Side-chain substitutions in a nanobody against a ribonuclease HI-related protein

The target was a ribonuclease HI-related protein from Desulfitobacteriaceae: MDFEVYTDGSYINGRYSYGYAFIKDEQVVLESKGVGADLEAAKMRNVAGEIAAVQHAVERAKTMGVRICIYHDYSGISEWVNGNWQAKNKFTQAYVSYMRENHDYYELKKVTGHSGNRFNDYVDRLAKEALGIKP

The starting binder was a nanobody (VHH) of 114 residues: QVQLVESGGGLVQAGGSLRLSCAASGSESPLQFAGWYRQAPGKQRELVAAIFSNGFTNYADSVKGRFTLSRDNAKNTVYLQMNSLKPEDTAVYYCNVFERGDYWGQGTQVTVSS

Modelled complex:
């Protein structure tokens, strides 16, 4: 496992966003944020952002040829991929297909909300900044 | 937009050395990642060497001990020093950088003759 990665999503007024950060030796070494454009995904509010954050992080890991441990705070991230939750819309179905195709690049670990981990707070801020929300 | 100019490729005999350069221009933020990839005819592109903003480096097993990646932040340039070159290092070498998104160079040919 080469990097730890934290992910988060945000939502306001019909728009969703994502943020992620790659961590090495307790330092942020790479980060990204953005706004999602998929209208169907936007119906899932901030969950759409969380899915987008995870998928973008895996794609980044794939490009860099590294394996990542993703810390996420929404059960659906893992439950859809392992089949415990049914993926019912095109956005979640595409997510599941992508994650299964790229399973060699990641492991998923669920974290409890904002339990004092500074990297959870960091990516929460990234996702909000992408929507113009001040911290 | 970030633009990349690769240089330093060419023809070299086995056992020789080459130094690749990747100069980035148009960047408005520090580069978070820079790496060299290579693709030989009929093969998939593979990571050769990468460097992160904190100085962490990652090398493919096939090049460890022979290739060294370095960075000149003043010139916004990344170098790949390739020593003890082998015919199997023959490929097109591509620079990739990450700022706010991915940027790729055009590629530079490296040919190692036996």
């Amino acid at each position: 496992m080469d990097f730890e990665v934290y992910t988060d999503g945000s939502y306001i007024n019909g728009r969703y966003s994502y943020g992620y950060a790659f961590i090495k030796d307790e330092q942020v070494v790479l980060e990204s944020k953005g706004v999602g454009a998929d209208l169907e995904a936007a119906k899932m509010r901030n969950v759409a952002g969380e899915i987008a954050a995870v998928q973008h992080a895996v794609e980044r890991a794939k490009t860099m040829g590294v394996r990542i441990c993703i810390y996420h705070d929404y059960s659906g991230i893992s439950e859809w991929v392992n089949g415990n939750w049914q993926a019912k819309n095109k956005f979640t179905q595409a997510y599941v297909s992508y994650m299964r195709e790229n399973h060699d690049y990641y492991e998923l670990k669920k974290v409890t909300g904002h339990s004092g981990n500074r990297f959870n707070d960091y990516v929460d801020r990234l996702a909000k900044e992408a929507l113009g929300i001040k911290p | 937009q970030v633009q990349l100019v690769e240089s330093g490729g060419g023809l070299v005999q086995a056992g020789g050395s080459l130094r690749l350069s990747c100069a980035a221009s148009g960047s408005e933020s520090p580069l978070q990642f820079a790496g060299w990839y290579r693709q030989a005819p009929g093969k998939q592109r593979e990571l050769v060497a990468a460097i992160f903003s904190n100085g962490f480096t990652n090398y493919a097993d096939s090049v460890k001990g022979r290739f060294t990646l370095s960075r000149d932040n003043a010139k916004n340039t990344v170098y790949l020093q390739m020593n003890s070159l082998k015919p199997e290092d023959t490929a097109v070498y591509y620079c990739n950088v990450f700022e706010r998104g991915d940027y790729w160079g055009q590629g530079t040919q490296v040919t190692v003759s036996s």

The site combined a stretch of target strand, Val28 to Ser32, with a helix bearing Arg60, Thr63 and Met64. Phe3, Tyr20 and Lys24 lay in strands, and Asp2 and Val66 in loops. Residues are numbered sequentially along each chain, without an antibody numbering scheme. Every structure and binding outcome described here was computed, and none was measured.

In the starting model, the nanobody met this site with its complementarity-determining regions (CDRs) and the framework residue Tyr37. CDR1 supplied Gln32 and Phe33, CDR2 supplied Phe52, Asn54 and Phe56, and CDR3 supplied Phe98 and Asp102. Each variant was made from the best design so far, called the working design, and compared with it.

Against the working design, p.Glu28Ile in CDR1 likely tied on predicted binding. Neither glutamate nor isoleucine kept a consistent contact with the target. Exchanging a negative charge for a branched hydrocarbon is a large chemical change, but it presumably mattered little at a position with no partner across the interface. The starting sequence was retained.

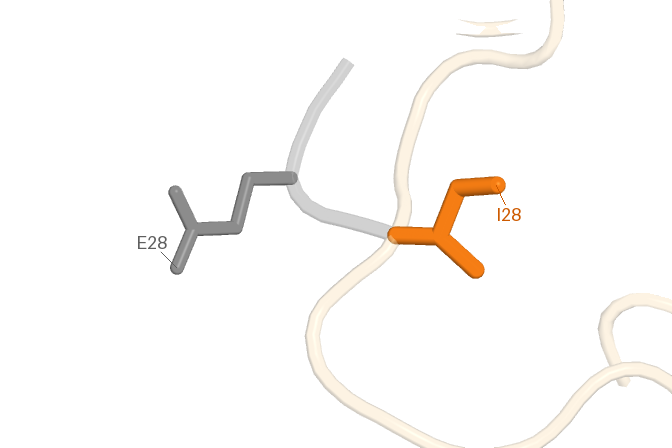
The p.Glu28Ile substitution is shown with the old side chain in gray and the new in orange; target residues, blue in close-ups, are too distant to appear here. Throughout, dashed lines are the polar contacts of just the one model drawn; the text counts only contacts that most of the models share.

With p.Asn58Ile in CDR2, predicted target binding was enhanced. Isoleucine, like asparagine before it, only grazed target Val66, although binder Phe52 gained a contact with target Leu30. A nonpolar side chain may have suited the neighborhood of a valine better than an amide did, or helped CDR2 settle against the strand, but its own contacts did not explain the gain. The substitution entered the working design.

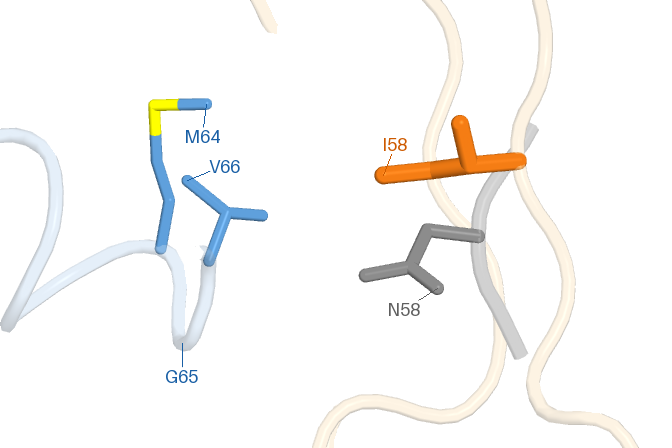
The p.Asn58Ile substitution is shown with target Met64, Gly65 and Val66.

The p.Gln32Gly substitution in CDR1 severely compromised predicted affinity. Glutamine had rested against target Leu30 and Glu31 and formed a hydrogen bond to the backbone of Glu31, whereas glycine made no lasting contact. A side-chain amide is a good partner for the exposed backbone groups of a strand, and the loss of this pairing and its surrounding packing probably accounted for the result. Gln32 was kept.

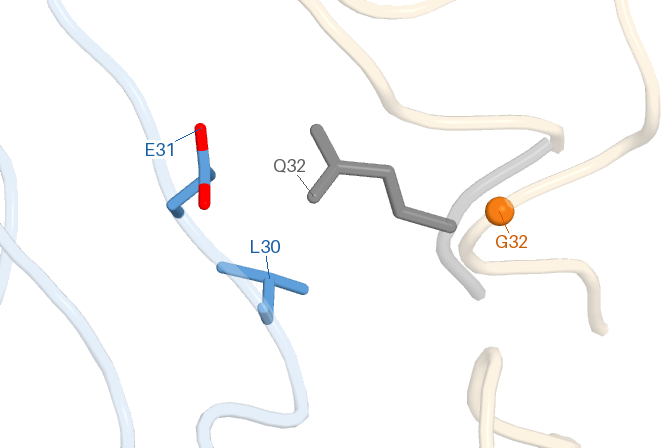
The p.Gln32Gly substitution is shown with target Leu30 and Glu31.

Swapping in p.Asp102Glu in CDR3 was predicted to leave the nanobody about as good a binder as before. Both residues formed a salt bridge with target Arg60. Glutamate is longer by a methylene group, but it and arginine are flexible and could apparently absorb the difference while keeping their charges paired. With no clear gain, Asp102 stayed.

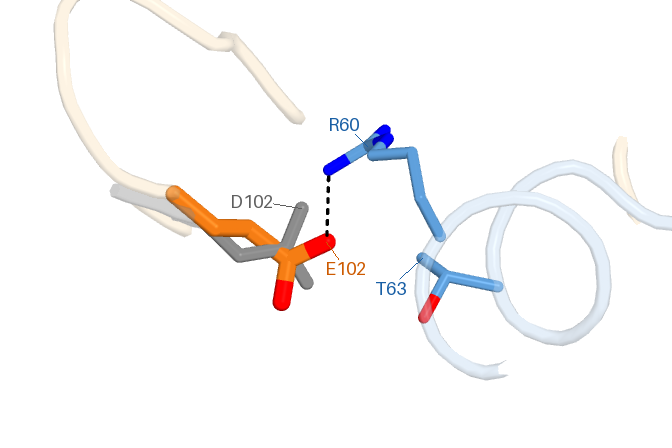
The p.Asp102Glu substitution is shown with target Arg60 and Thr63.

Relative to the working design, the CDR3 variant p.Phe98Gln was predicted to bind far worse. The phenyl ring had lain against target Leu30 and Arg60, spanning strand and helix. Glutamine instead made hydrogen bonds to Arg60 and the backbone of target Glu31. Elsewhere, binder Gln32 lost its packing against Leu30, and binder Leu47 came against target Met64. Polar groups must give up bonds to water before they can bond to each other, so the new hydrogen bonds probably repaid little of the lost nonpolar packing. Phe98 was retained.

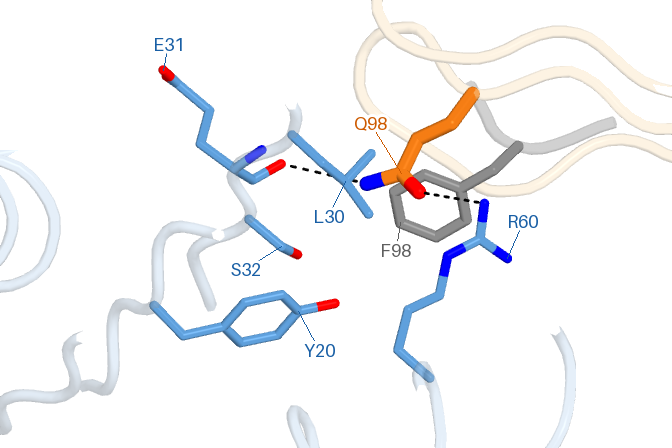
The p.Phe98Gln substitution is shown with target Tyr20, Leu30, Glu31, Ser32 and Arg60.

Set against the working design, p.Phe56Leu in CDR2 was a likely tie in modelled binding. Leucine lay against target Phe3 and Lys24, as phenylalanine had. A phenyl ring and the hydrocarbon stem of a lysine both offer nonpolar surface, and an aliphatic side chain seemed to cover it about as well as an aromatic one. The working design kept Phe56.

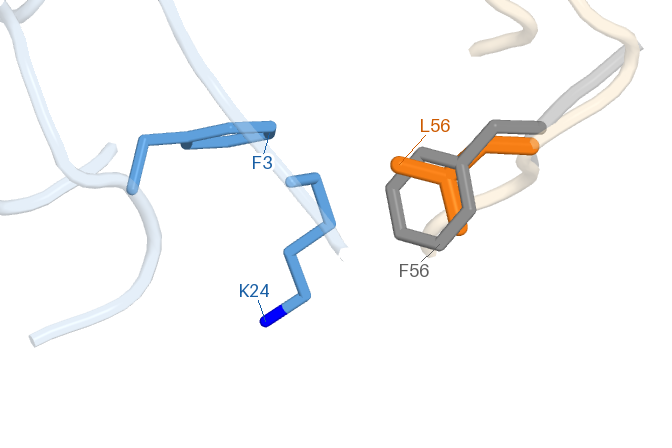
The p.Phe56Leu substitution is shown with target Phe3 and Lys24.

With p.Phe33Tyr in CDR1, predicted target binding was essentially preserved. Either ring sat against target Met64, whose flexible, polarizable side chain is a common partner for aromatic groups. The added hydroxyl formed no hydrogen bond with the target and appeared to be merely tolerated. The substitution was not carried forward.

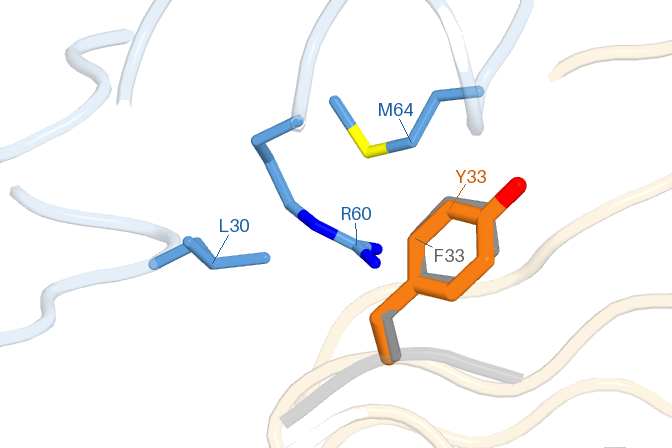
The p.Phe33Tyr substitution is shown with target Leu30, Arg60 and Met64.

The p.Phe33Asn substitution, at the same position, sharply reduced predicted affinity. Asparagine touched target Leu30 but gave up the contact with Met64. Taken with the tyrosine variant, this suggested that position 33 needed enough reach and nonpolar surface to cover the methionine. A polar group at the tip of a ring was acceptable, while a short amide in place of the ring was not. Phe33 remained.

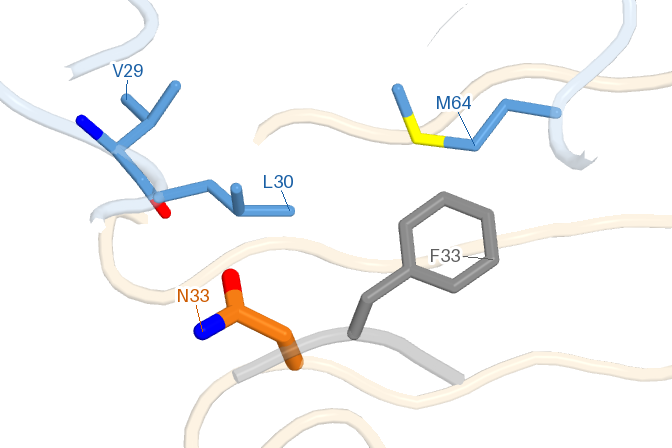
The p.Phe33Asn substitution is shown with target Val29, Leu30 and Met64.

Introducing p.Asp102Trp in CDR3 was predicted to make the nanobody a much weaker binder. Tryptophan leaned against target Arg60, but the salt bridge was gone. An indole ring can interact favorably with arginine, yet here it seemed a poor replacement for a carboxylate. Since glutamate had been tolerated, the lost charge was a likely cause, although the added bulk may also have contributed. Asp102 was kept.

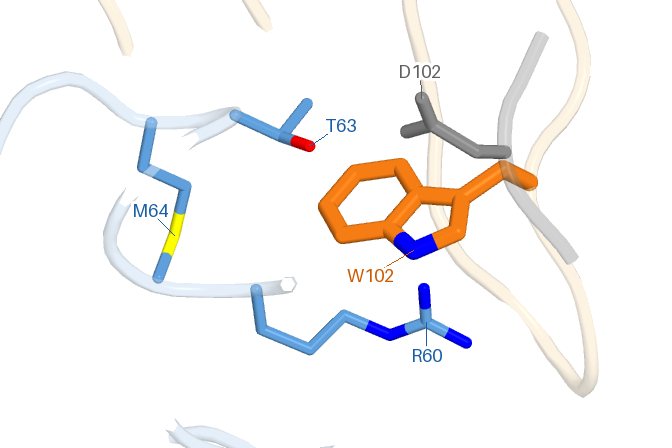
The p.Asp102Trp substitution is shown with target Arg60, Thr63 and Met64.

Relative to the working design, a variant combining p.Phe33Tyr in CDR1 with p.Phe52Gly in CDR2 was expected to bind far worse. The nanobody could not be placed reliably on the target, so no new contacts could be assigned. Beforehand, Phe33 had touched target Met64, and Phe52 had covered a hydrophobic patch of target Phe3, Val29, Leu30 and Met64. Because p.Phe33Tyr alone had been about neutral, the loss pointed to p.Phe52Gly, which presumably emptied the center of the interface and may also have loosened CDR2. Neither substitution was adopted.

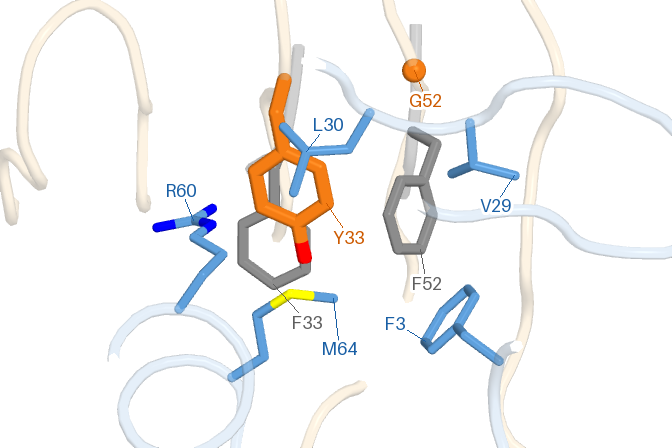
The p.Phe33Tyr and p.Phe52Gly substitutions are shown with target Phe3, Val29, Leu30, Arg60 and Met64.

Against the working design, p.Ser53Tyr in CDR2 together with p.Phe98Trp in CDR3 likely lost on predicted binding. Tyrosine, like serine, only brushed target Val29, and tryptophan kept the contacts of phenylalanine with target Leu30 and Arg60. The contacts therefore did not explain the decline. Both side chains had grown, so crowding was possible, but neither substitution was tested alone. Both were set aside.

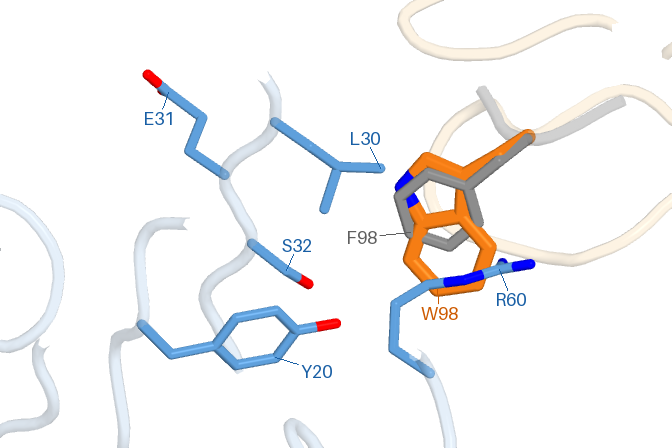
The p.Phe98Trp substitution is shown with target Tyr20, Leu30, Glu31, Ser32 and Arg60.

With p.Asn54Thr in CDR2, computed target binding was enhanced. In the working design, asparagine had formed a hydrogen bond with target Gln27 and rested against Val29. Threonine kept only the Val29 contact. Its branched, methyl-bearing side chain may have matched the valine better, and the hydrogen bond may have been worth little in competition with water. Thr54 joined Ile58 in the working design.

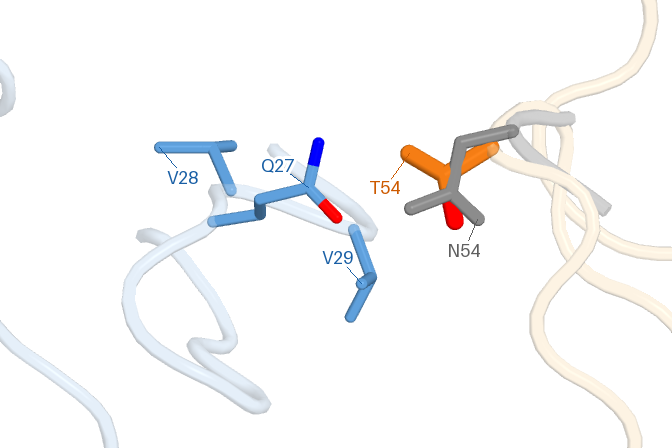
The p.Asn54Thr substitution is shown with target Gln27, Val28 and Val29.

The paired substitutions p.Phe56Ala in CDR2 and p.Phe98Leu in CDR3 greatly compromised predicted affinity. Ala56 no longer reached target Phe3 or Lys24 and only skimmed Val29. Leu98 still met target Arg60 but had lost Leu30. Both replacements were nonpolar, which suggested that hydrophobic character was not enough without suitable size and shape. The loss could not be apportioned between them, and both phenylalanines were retained.

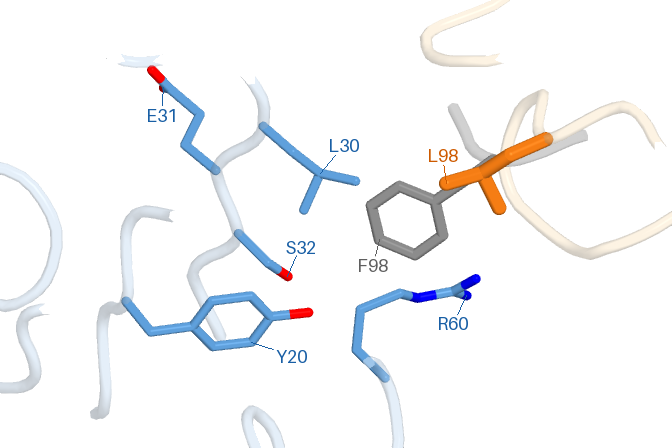
The p.Phe98Leu substitution is shown with target Tyr20, Leu30, Glu31, Ser32 and Arg60.

Swapping in p.Gln32His in CDR1 was predicted to leave a far weaker binder. Histidine made only a glancing contact with target Val29, giving up both the packing against Leu30 and the hydrogen bond to the Glu31 backbone. Binder Tyr37 also shifted its hydrogen bond from the backbone of target Met64 to that of Thr63 and settled against that threonine. Histidine can form hydrogen bonds, but its rigid ring probably could not reproduce the reach and geometry of glutamine. Gln32 again stayed.

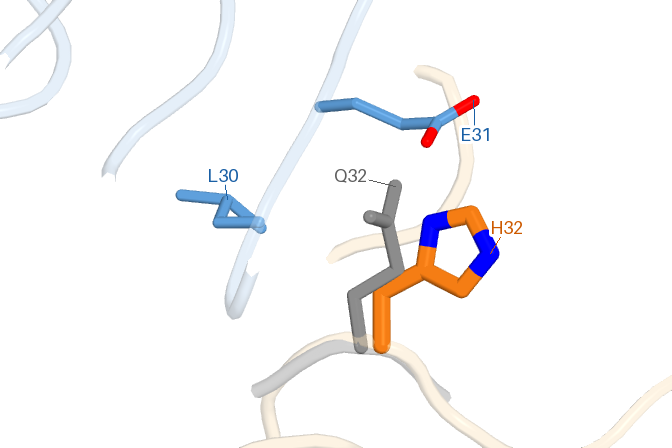
The p.Gln32His substitution is shown with target Leu30 and Glu31.

Relative to the working design, a variant combining p.Ala34Thr in CDR1 with p.Ile58Met in CDR2 was predicted to bind better. Position 34 had no persistent target contact with either side chain. Ile58 by this stage lay against target Phe3, and methionine kept that contact while extending to Asp2 and Val66. Its longer, unbranched chain plausibly followed this surface more closely. An indirect contribution from Thr34 could not be excluded, because the substitutions were made together. Both were carried forward.

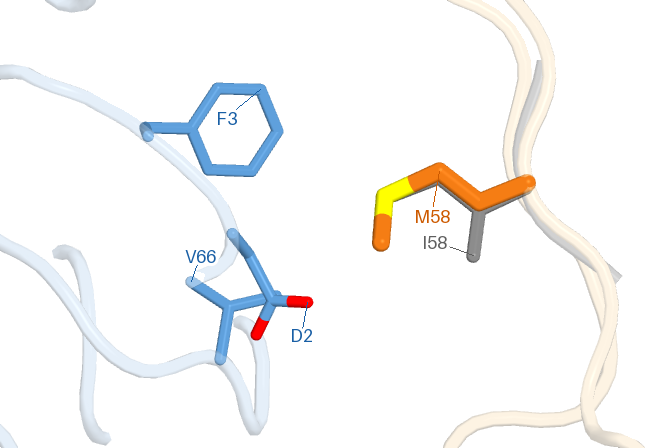
The p.Ile58Met substitution is shown with target Asp2, Phe3 and Val66.

The best design overall thus differed from the start by p.Ala34Thr, p.Asn54Thr and p.Asn58Met. It was predicted to bind far better than the starting nanobody, and its interface was modelled with confidence.

Its sequence was: QVQLVESGGGLVQAGGSLRLSCAASGSESPLQFTGWYRQAPGKQRELVAAIFSTGFTMYADSVKGRFTLSRDNAKNTVYLQMNSLKPEDTAVYYCNVFERGDYWGQGTQVTVSS

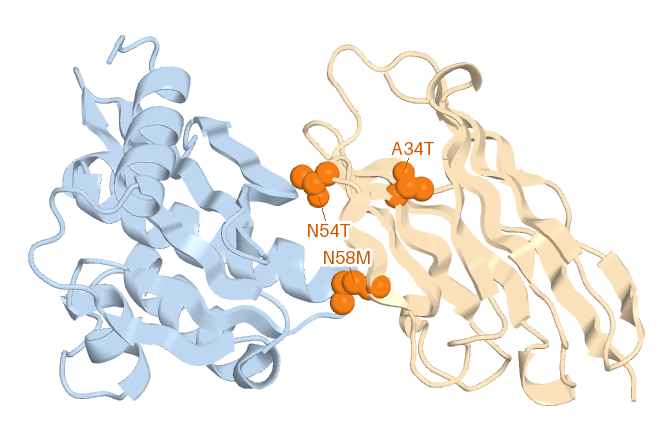
The whole final complex is shown with the target in pale blue, the binder in pale orange, and the side chains that differ from the start as orange spheres.

For this target, the predictions favored an aromatic core laid across strand and helix. Binder Phe52 covered target Phe3, Val29, Leu30 and Met64. Binder Phe33 met Leu30 and Met64 in the final model, and tyrosine had served about equally at that position. Binder Phe98 bridged Leu30 and Arg60. Beside this core, the predictions favored glutamine at binder position 32, bonded to the backbone of target Glu31, and either acidic residue at position 102, paired with target Arg60. Binder Tyr37 bonded to the helix backbone, but its importance was not tested.

The predicted gains came with changes around that core: threonine at binder position 54 against target Val29, and a nonpolar residue at position 58, best as methionine accompanied by Thr34. Position 56 accepted either phenylalanine or leucine against target Phe3 and Lys24. The predictions disfavored replacing the core rings with glycine or amides, shrinking positions 56 and 98 together, enlarging positions 53 and 98 together, and giving up either the backbone hydrogen bond from Gln32 or the salt bridge to target Arg60.